User: The target is the general stress protein of Imtechella halotolerans.

Target sequence: MGLMDSLFGKSTQSSDFPWVALQNEAQIAELELESQTSLVVVFKHSTRCGISRSVLNRFERAYDHSLQGITFYYLDILAHRSISNALAERYEVWHESPQLLAIRNATVVSHSSHYDIEAANLQALIPTR

Starting binder: DLLASMSRAERRRARRVARRYERVKRRHGLPLRAIRRAFSPEEQRLIFDLQDDGDYLYILQQP

Predicted complex (target, then binder):
């Protein structure tokens, strides 16, 4: 009678990370508007970079309920360099890979790169907690 | 494979640029104006390519 415990306790798993694909420039205005009511994260990922993949995997595995309410955008920077450049111009933060931008009220309130990226650091940035 | 396509002299130049970029980053963070002021457009492209290709941390760790 332990079968149901494993099914009901894992409605949001790391393999089902709630990424929103950032694939067009119009979404920049949308995420910025959303940032006025919640924390928005943009994760810049390079599909050619082993460090970027390792950091991304670690980030996804670290997701838990404390990060609910954050909208997570995934950006493939090789497929969408113009979007990465537009973010750098809009928020005045030079591009790195991997890079995380945490955005609130149309402002980057935190950014981190490479092995400094940790999902746990986002909890302190959530305005409704 | 950006580093593999470089001559020995080009790799040394790339490492010098990457080390200087790290010093600017540590001093100023990553504001666009600081990077644009400290680096030529060619150097900015090199930094950008090293990051995207996954070579940046590798070239910094070489002696």

All structures and effects on binding here are computed, not measured.

The first trial makes L30D, L32M and I35V in the binder. All three original residues touch target W94, with L30 also hydrogen bonding to its backbone. Does the binder become less sticky?

Reply: Yes, it is predicted to be far less sticky. M32 and V35 still touch W94, but D30 only grazes target E92, and both the bond to W94 and L32's backbone bond to E92 disappear. Losing these anchors probably hurts, though no substitution is isolated.

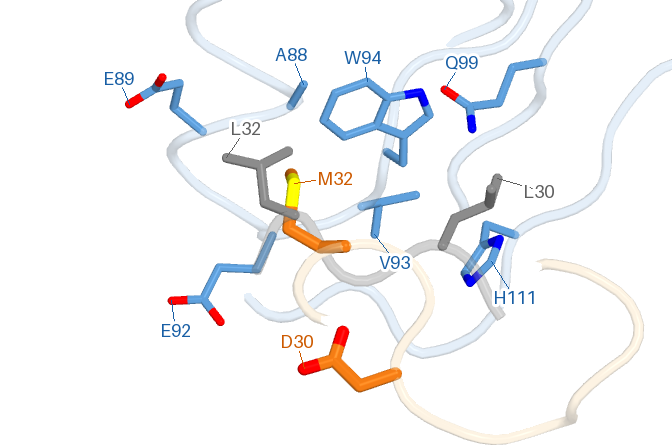
L30D and L32M near target E92 and W94, with old side chains gray, new ones orange and target residues blue. Each close-up shows one of several predicted models, with close polar atoms joined by dashes; the text counts only contacts that most of the models share.

User: K25 forms a salt bridge with target E96. State how K25D alters the interaction.

Reply: The predicted interaction is greatly diminished. No reliable bound arrangement emerges, plausibly because aspartate repels the glutamate that lysine attracts.

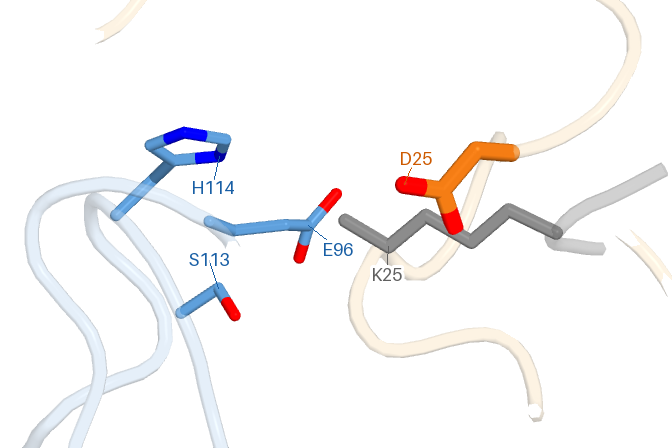
K25D with target E96, S113 and H114.

User: K25I and L30M replace that lysine and the leucine lying against target W94, E96 and H111. True or false: they strengthen binding.

Reply: False; predicted binding gets weaker. M30 keeps leucine's contacts while I25 scarcely reaches E96, making the lost salt bridge the likelier cause.

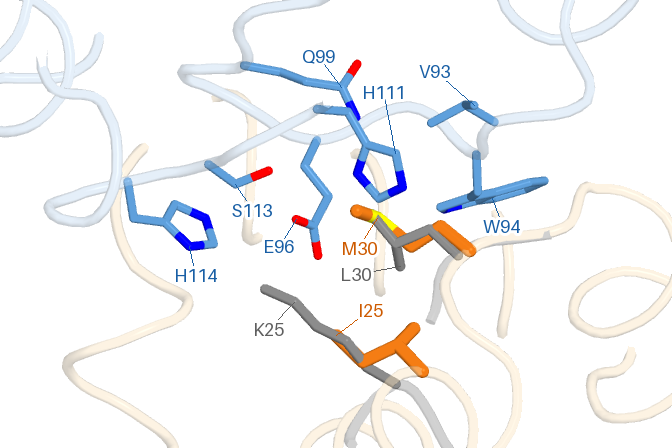
K25I and L30M with target W94, E96 and H111.

User: Comment on whether L30R, replacing the same leucine alone, favours or disfavours binding.

Reply: It disfavours binding in the model. Arginine keeps the backbone bond, adding a salt bridge to target E96 and a hydrogen bond to target S113, but stops packing against W94. That hydrophobic contact seems worth more than the polar gains.

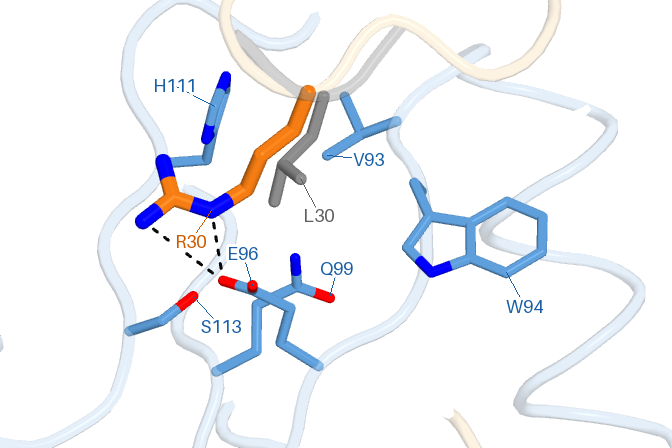
L30R with target W94, E96 and S113.

User: Next come L30G, D53N and L57Y. L30 lies on target W94, D53 pairs with target R48, and L57 touches target I51, H114 and Y115. Do they strengthen or weaken the complex?

Reply: They weaken the modelled complex greatly. N53 and Y57 hydrogen bond to target R48 and H114 respectively, but G30 has no lasting contact. The lost leucine packing and salt bridge may both contribute.

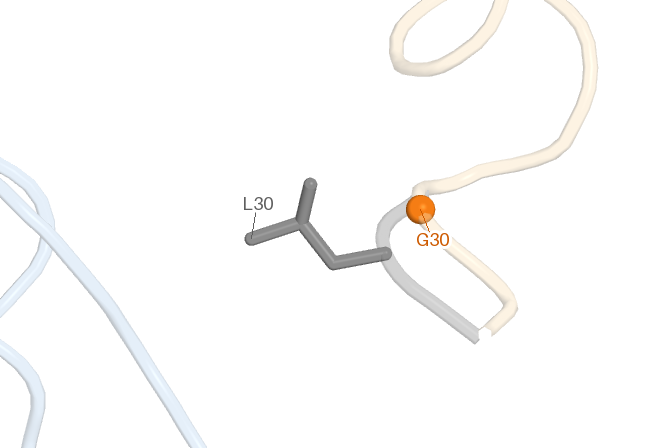
L30G, with the old binder laid onto the new pose and no target residue close enough to draw.

User: Y21F and L57F change that same L57 and a tyrosine that touches target W94 and hydrogen bonds to target E96. Is the binder less sticky?

Reply: No, it is predicted to be stickier, and becomes the running best. F21 touches W94 and E96 without the hydrogen bond, while F57 rests on target I51 and Y115. Nonpolar rings may fit these patches better, but neither earns the credit alone.

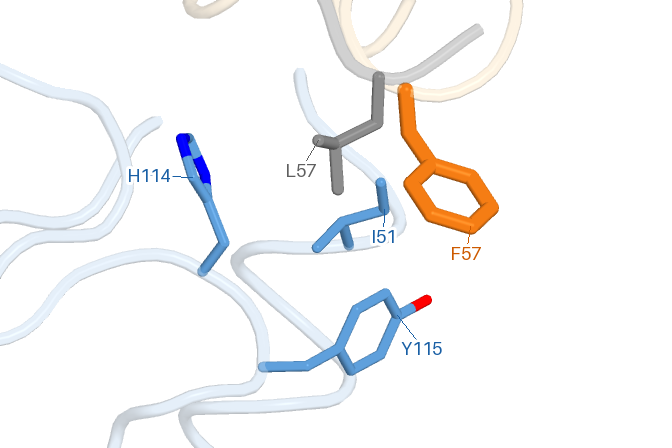
L57F with target I51, H114 and Y115.

User: Binder F48 rests against target H95. How does F48Q alter the interaction?

Reply: The computed interaction is enhanced, so Q48 joins the running best. It still touches H95, leaving the gain unexplained by contacts, though a neutral polar group may suit these polar surroundings.

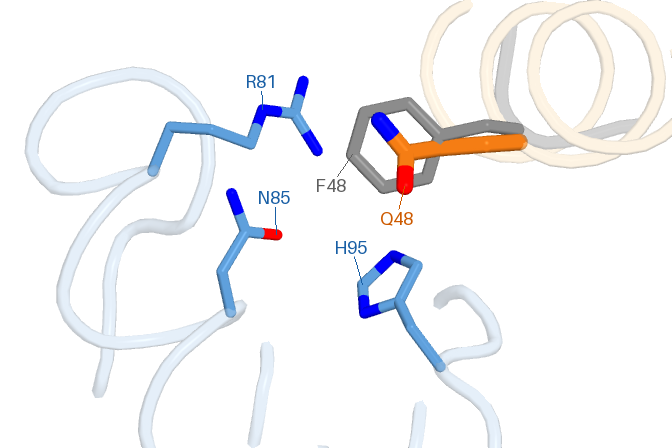
F48Q with target R81, N85 and H95.

User: L30 holds target W94, Q48 touches target H95, and Q62 has no stable partner. True or false: L30G, Q48R and Q62E together strengthen binding.

Reply: False; binding is expected to weaken. G30 retains only the backbone bond, binder R48 sits near target R81, and E62 stays unengaged. Lost packing and repulsion between the arginines are both plausible causes.

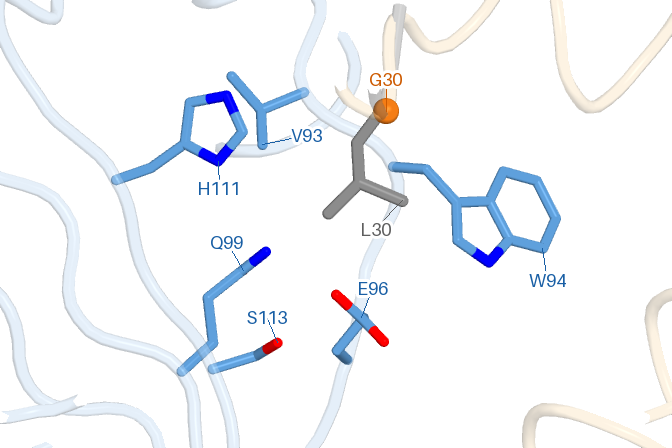
L30G with target W94, E96 and H111.

User: I35 touches target W94, and R36 forms a salt bridge with target E89. Do I35V and R36Y favour or disfavour binding?

Reply: They strongly disfavour predicted binding. Both new residues touch W94, but the salt bridge goes, as does binder L30's backbone bond. The pair may unsettle the neighbouring loop.

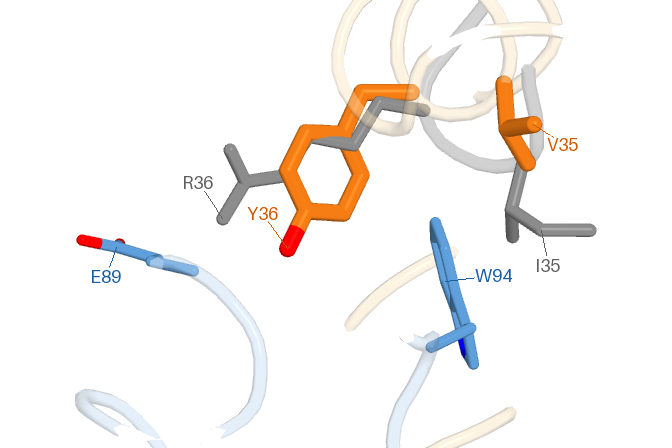
I35V and R36Y with target E89 and W94.

User: L32 nestles among target A88, E89, E92 and W94. Does L32W strengthen or weaken the complex?

Reply: It does neither in the prediction, and is not kept. Tryptophan preserves those contacts and adds a hydrogen bond to E92, while binder R36 loses its salt bridge, so gains and losses may cancel.

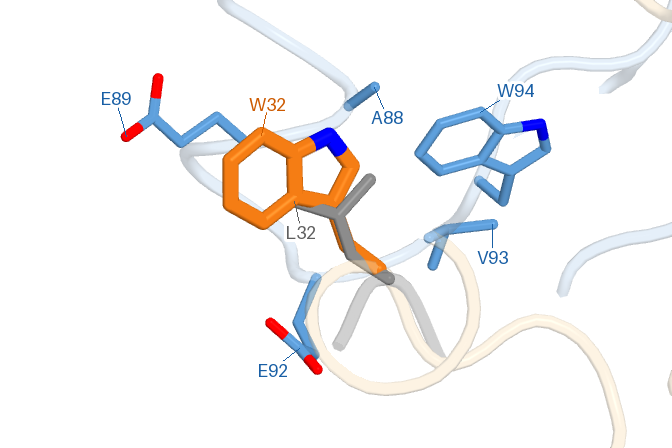
L32W with target A88, E89, E92 and W94.

User: Binder Q51 hydrogen bonds to target E96, H114 and the S97 backbone. With Q51N, does the binder become less sticky?

Reply: No, it is predicted to be about equally sticky, and Q51 stays. The shorter amide still touches E96 and bonds to S97 and H114, which apparently suffices.

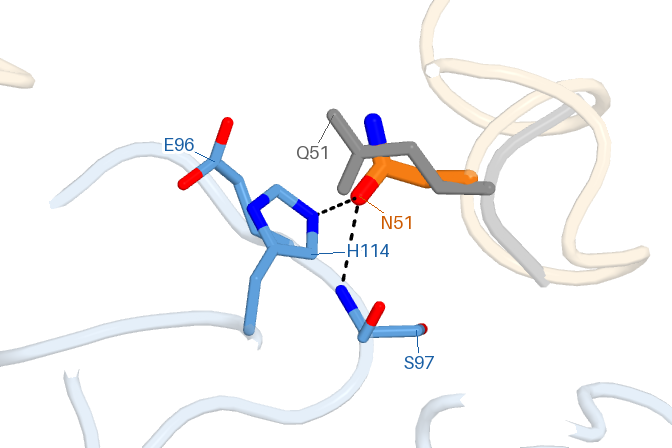
Q51N with target E96, S97 and H114.

User: D52 forms a salt bridge with target R81 and contacts target S46, I77, H95 and S97. State how D52E alters the interaction.

Reply: It leaves the modelled interaction essentially unaltered, so D52 stays. Glutamate loses hydrogen bonds to H95 and S97 but keeps the salt bridge and reaches target L78, perhaps compensating.

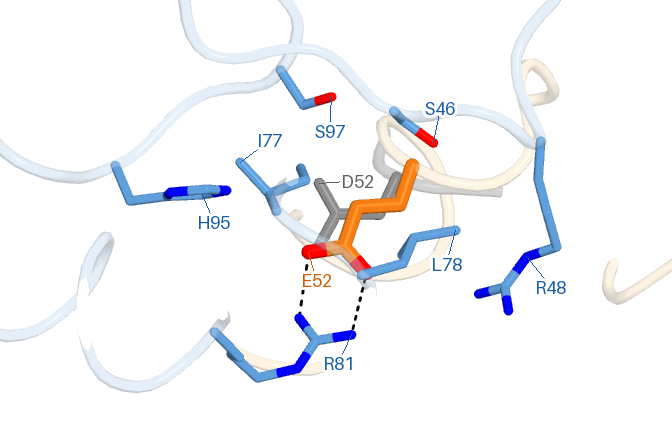
D52E with target S46, I77, L78 and R81.

User: F21 and L30 both touch target W94 and E96, while Q48 meets target H95. True or false: F21Y, L30G and Q48R strengthen binding.

Reply: False; computed binding gets weaker. Y21 regains its bond to E96 and binder R48 touches W94, but G30 offers only the backbone bond. The missing leucine is again a suspect, although the other two substitutions also undo parts of earlier improvements.

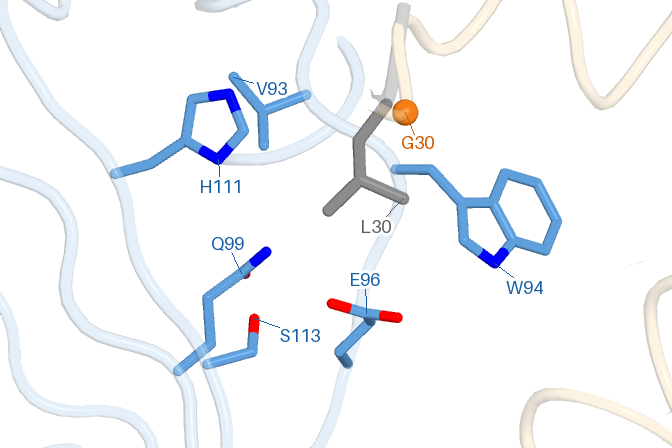
L30G with target V93, W94 and E96.

User: D1 and R8 have no lasting target contact, and P31 only brushes target E92. Comment on whether D1S, R8P and P31R favour or disfavour binding.

Reply: They favour predicted binding, and all three enter the running best. S1 and P8 remain unengaged and R31 only brushes E92, so their contacts do not explain the gain.

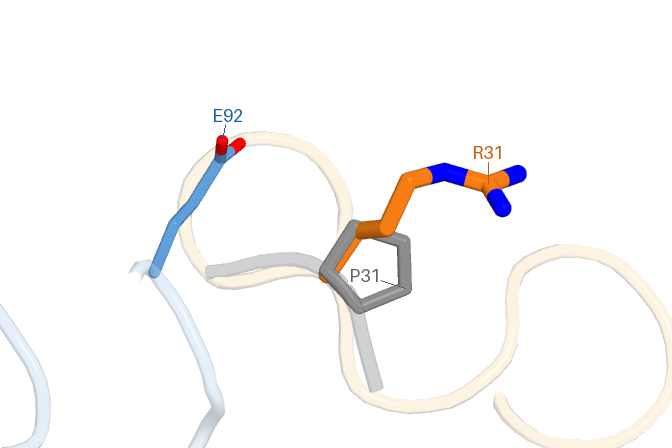
P31R with target E92.

User: K25 pairs with target E96, L30 covers target W94, and Q51 bonds to target E96, S97 and H114. Do K25Y, L30V and Q51L strengthen or weaken the complex?

Reply: They are predicted to weaken it greatly. Y25 touches E96 without a salt bridge, V30 stops packing against target W94 and H111, and L51 trades its hydrogen bonds for contact with W94. Any of these losses could matter.

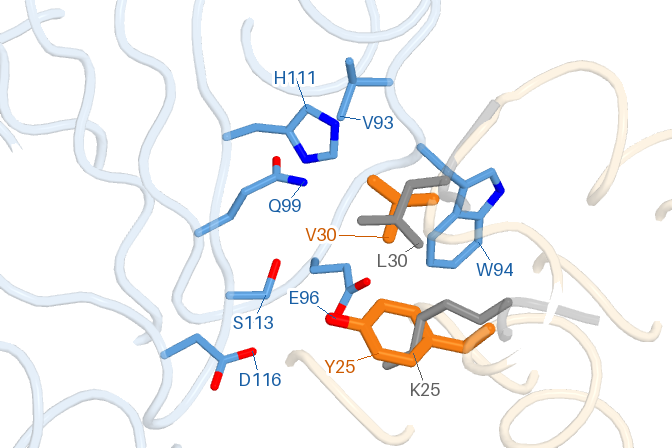
K25Y and L30V with target W94, E96 and H111.

User: R33N, Q51M and F57A replace an arginine paired with target E92, that same glutamine, and a ring now against target I51 and H114. Is the binder less sticky?

Reply: Yes, less sticky in the model. N33 loses the salt bridge, M51 lies against target E96 and H114 without bonding to them, and A57 hardly reaches target I51. The cost may be shared.

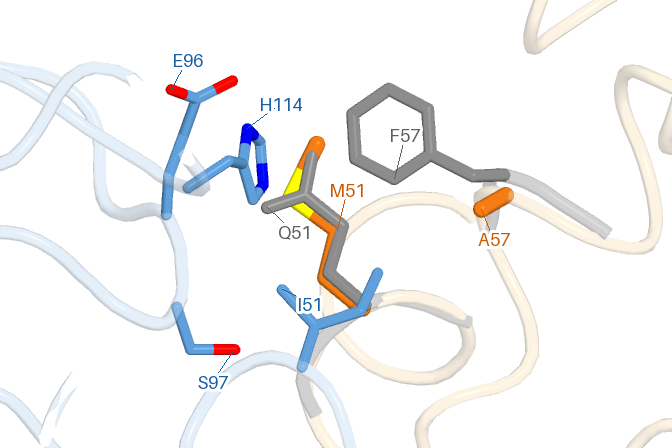
Q51M and F57A with target I51, E96 and H114.

User: L30M, L32I and Q51R change both leucines on target W94 and the glutamine bonded to target E96, S97 and H114. How do they alter the interaction?

Reply: The predicted interaction is greatly diminished. M30 and I32 keep most contacts, while R51 gains a salt bridge to E96 but loses the bonds to S97 and H114. That suggests binder position 51 as the cause without isolating it.

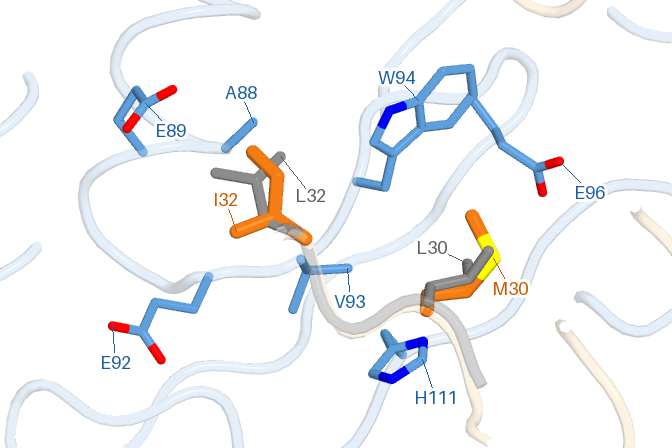
L30M and L32I with target E92, W94 and E96.

User: Which design is best overall, and what does this target want?

Reply: The best carries D1S, R8P, Y21F, P31R, F48Q and L57F, and is predicted to bind far better than the start, with a confidently modelled interface.

Final binder: SLLASMSPAERRRARRVARRFERVKRRHGLRLRAIRRAFSPEEQRLIQDLQDDGDYFYILQQP

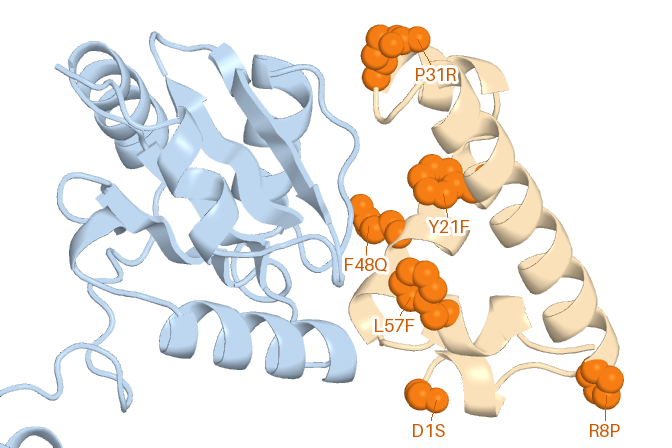
The final complex, with the target pale blue, the binder pale orange and side chains that differ from the start as orange spheres.

The predictions favour a hydrophobic cluster around target W94, made by binder F21, L30, L32 and I35, with backbone hydrogen bonds from positions 30 and 32. Leucine is preferred at 30, where every replacement appears in a poorer design, while 32 tolerates tryptophan. Binder F57 covers a second patch at target I51 and H114.

Around that core, they favour complementary charges: binder K25, R33 and R36 facing target E96, E92 and E89, and either acid at binder 52 facing target R81. Neutral amides suit binder 48 and 51, with glutamine at the first and glutamine or asparagine at the second.

They argue against an acid at binder 25 or arginine at 30. Less directly, combined substitutions warn against shrinking binder 30 or 57, removing the salt bridges, or giving up the amide at 51.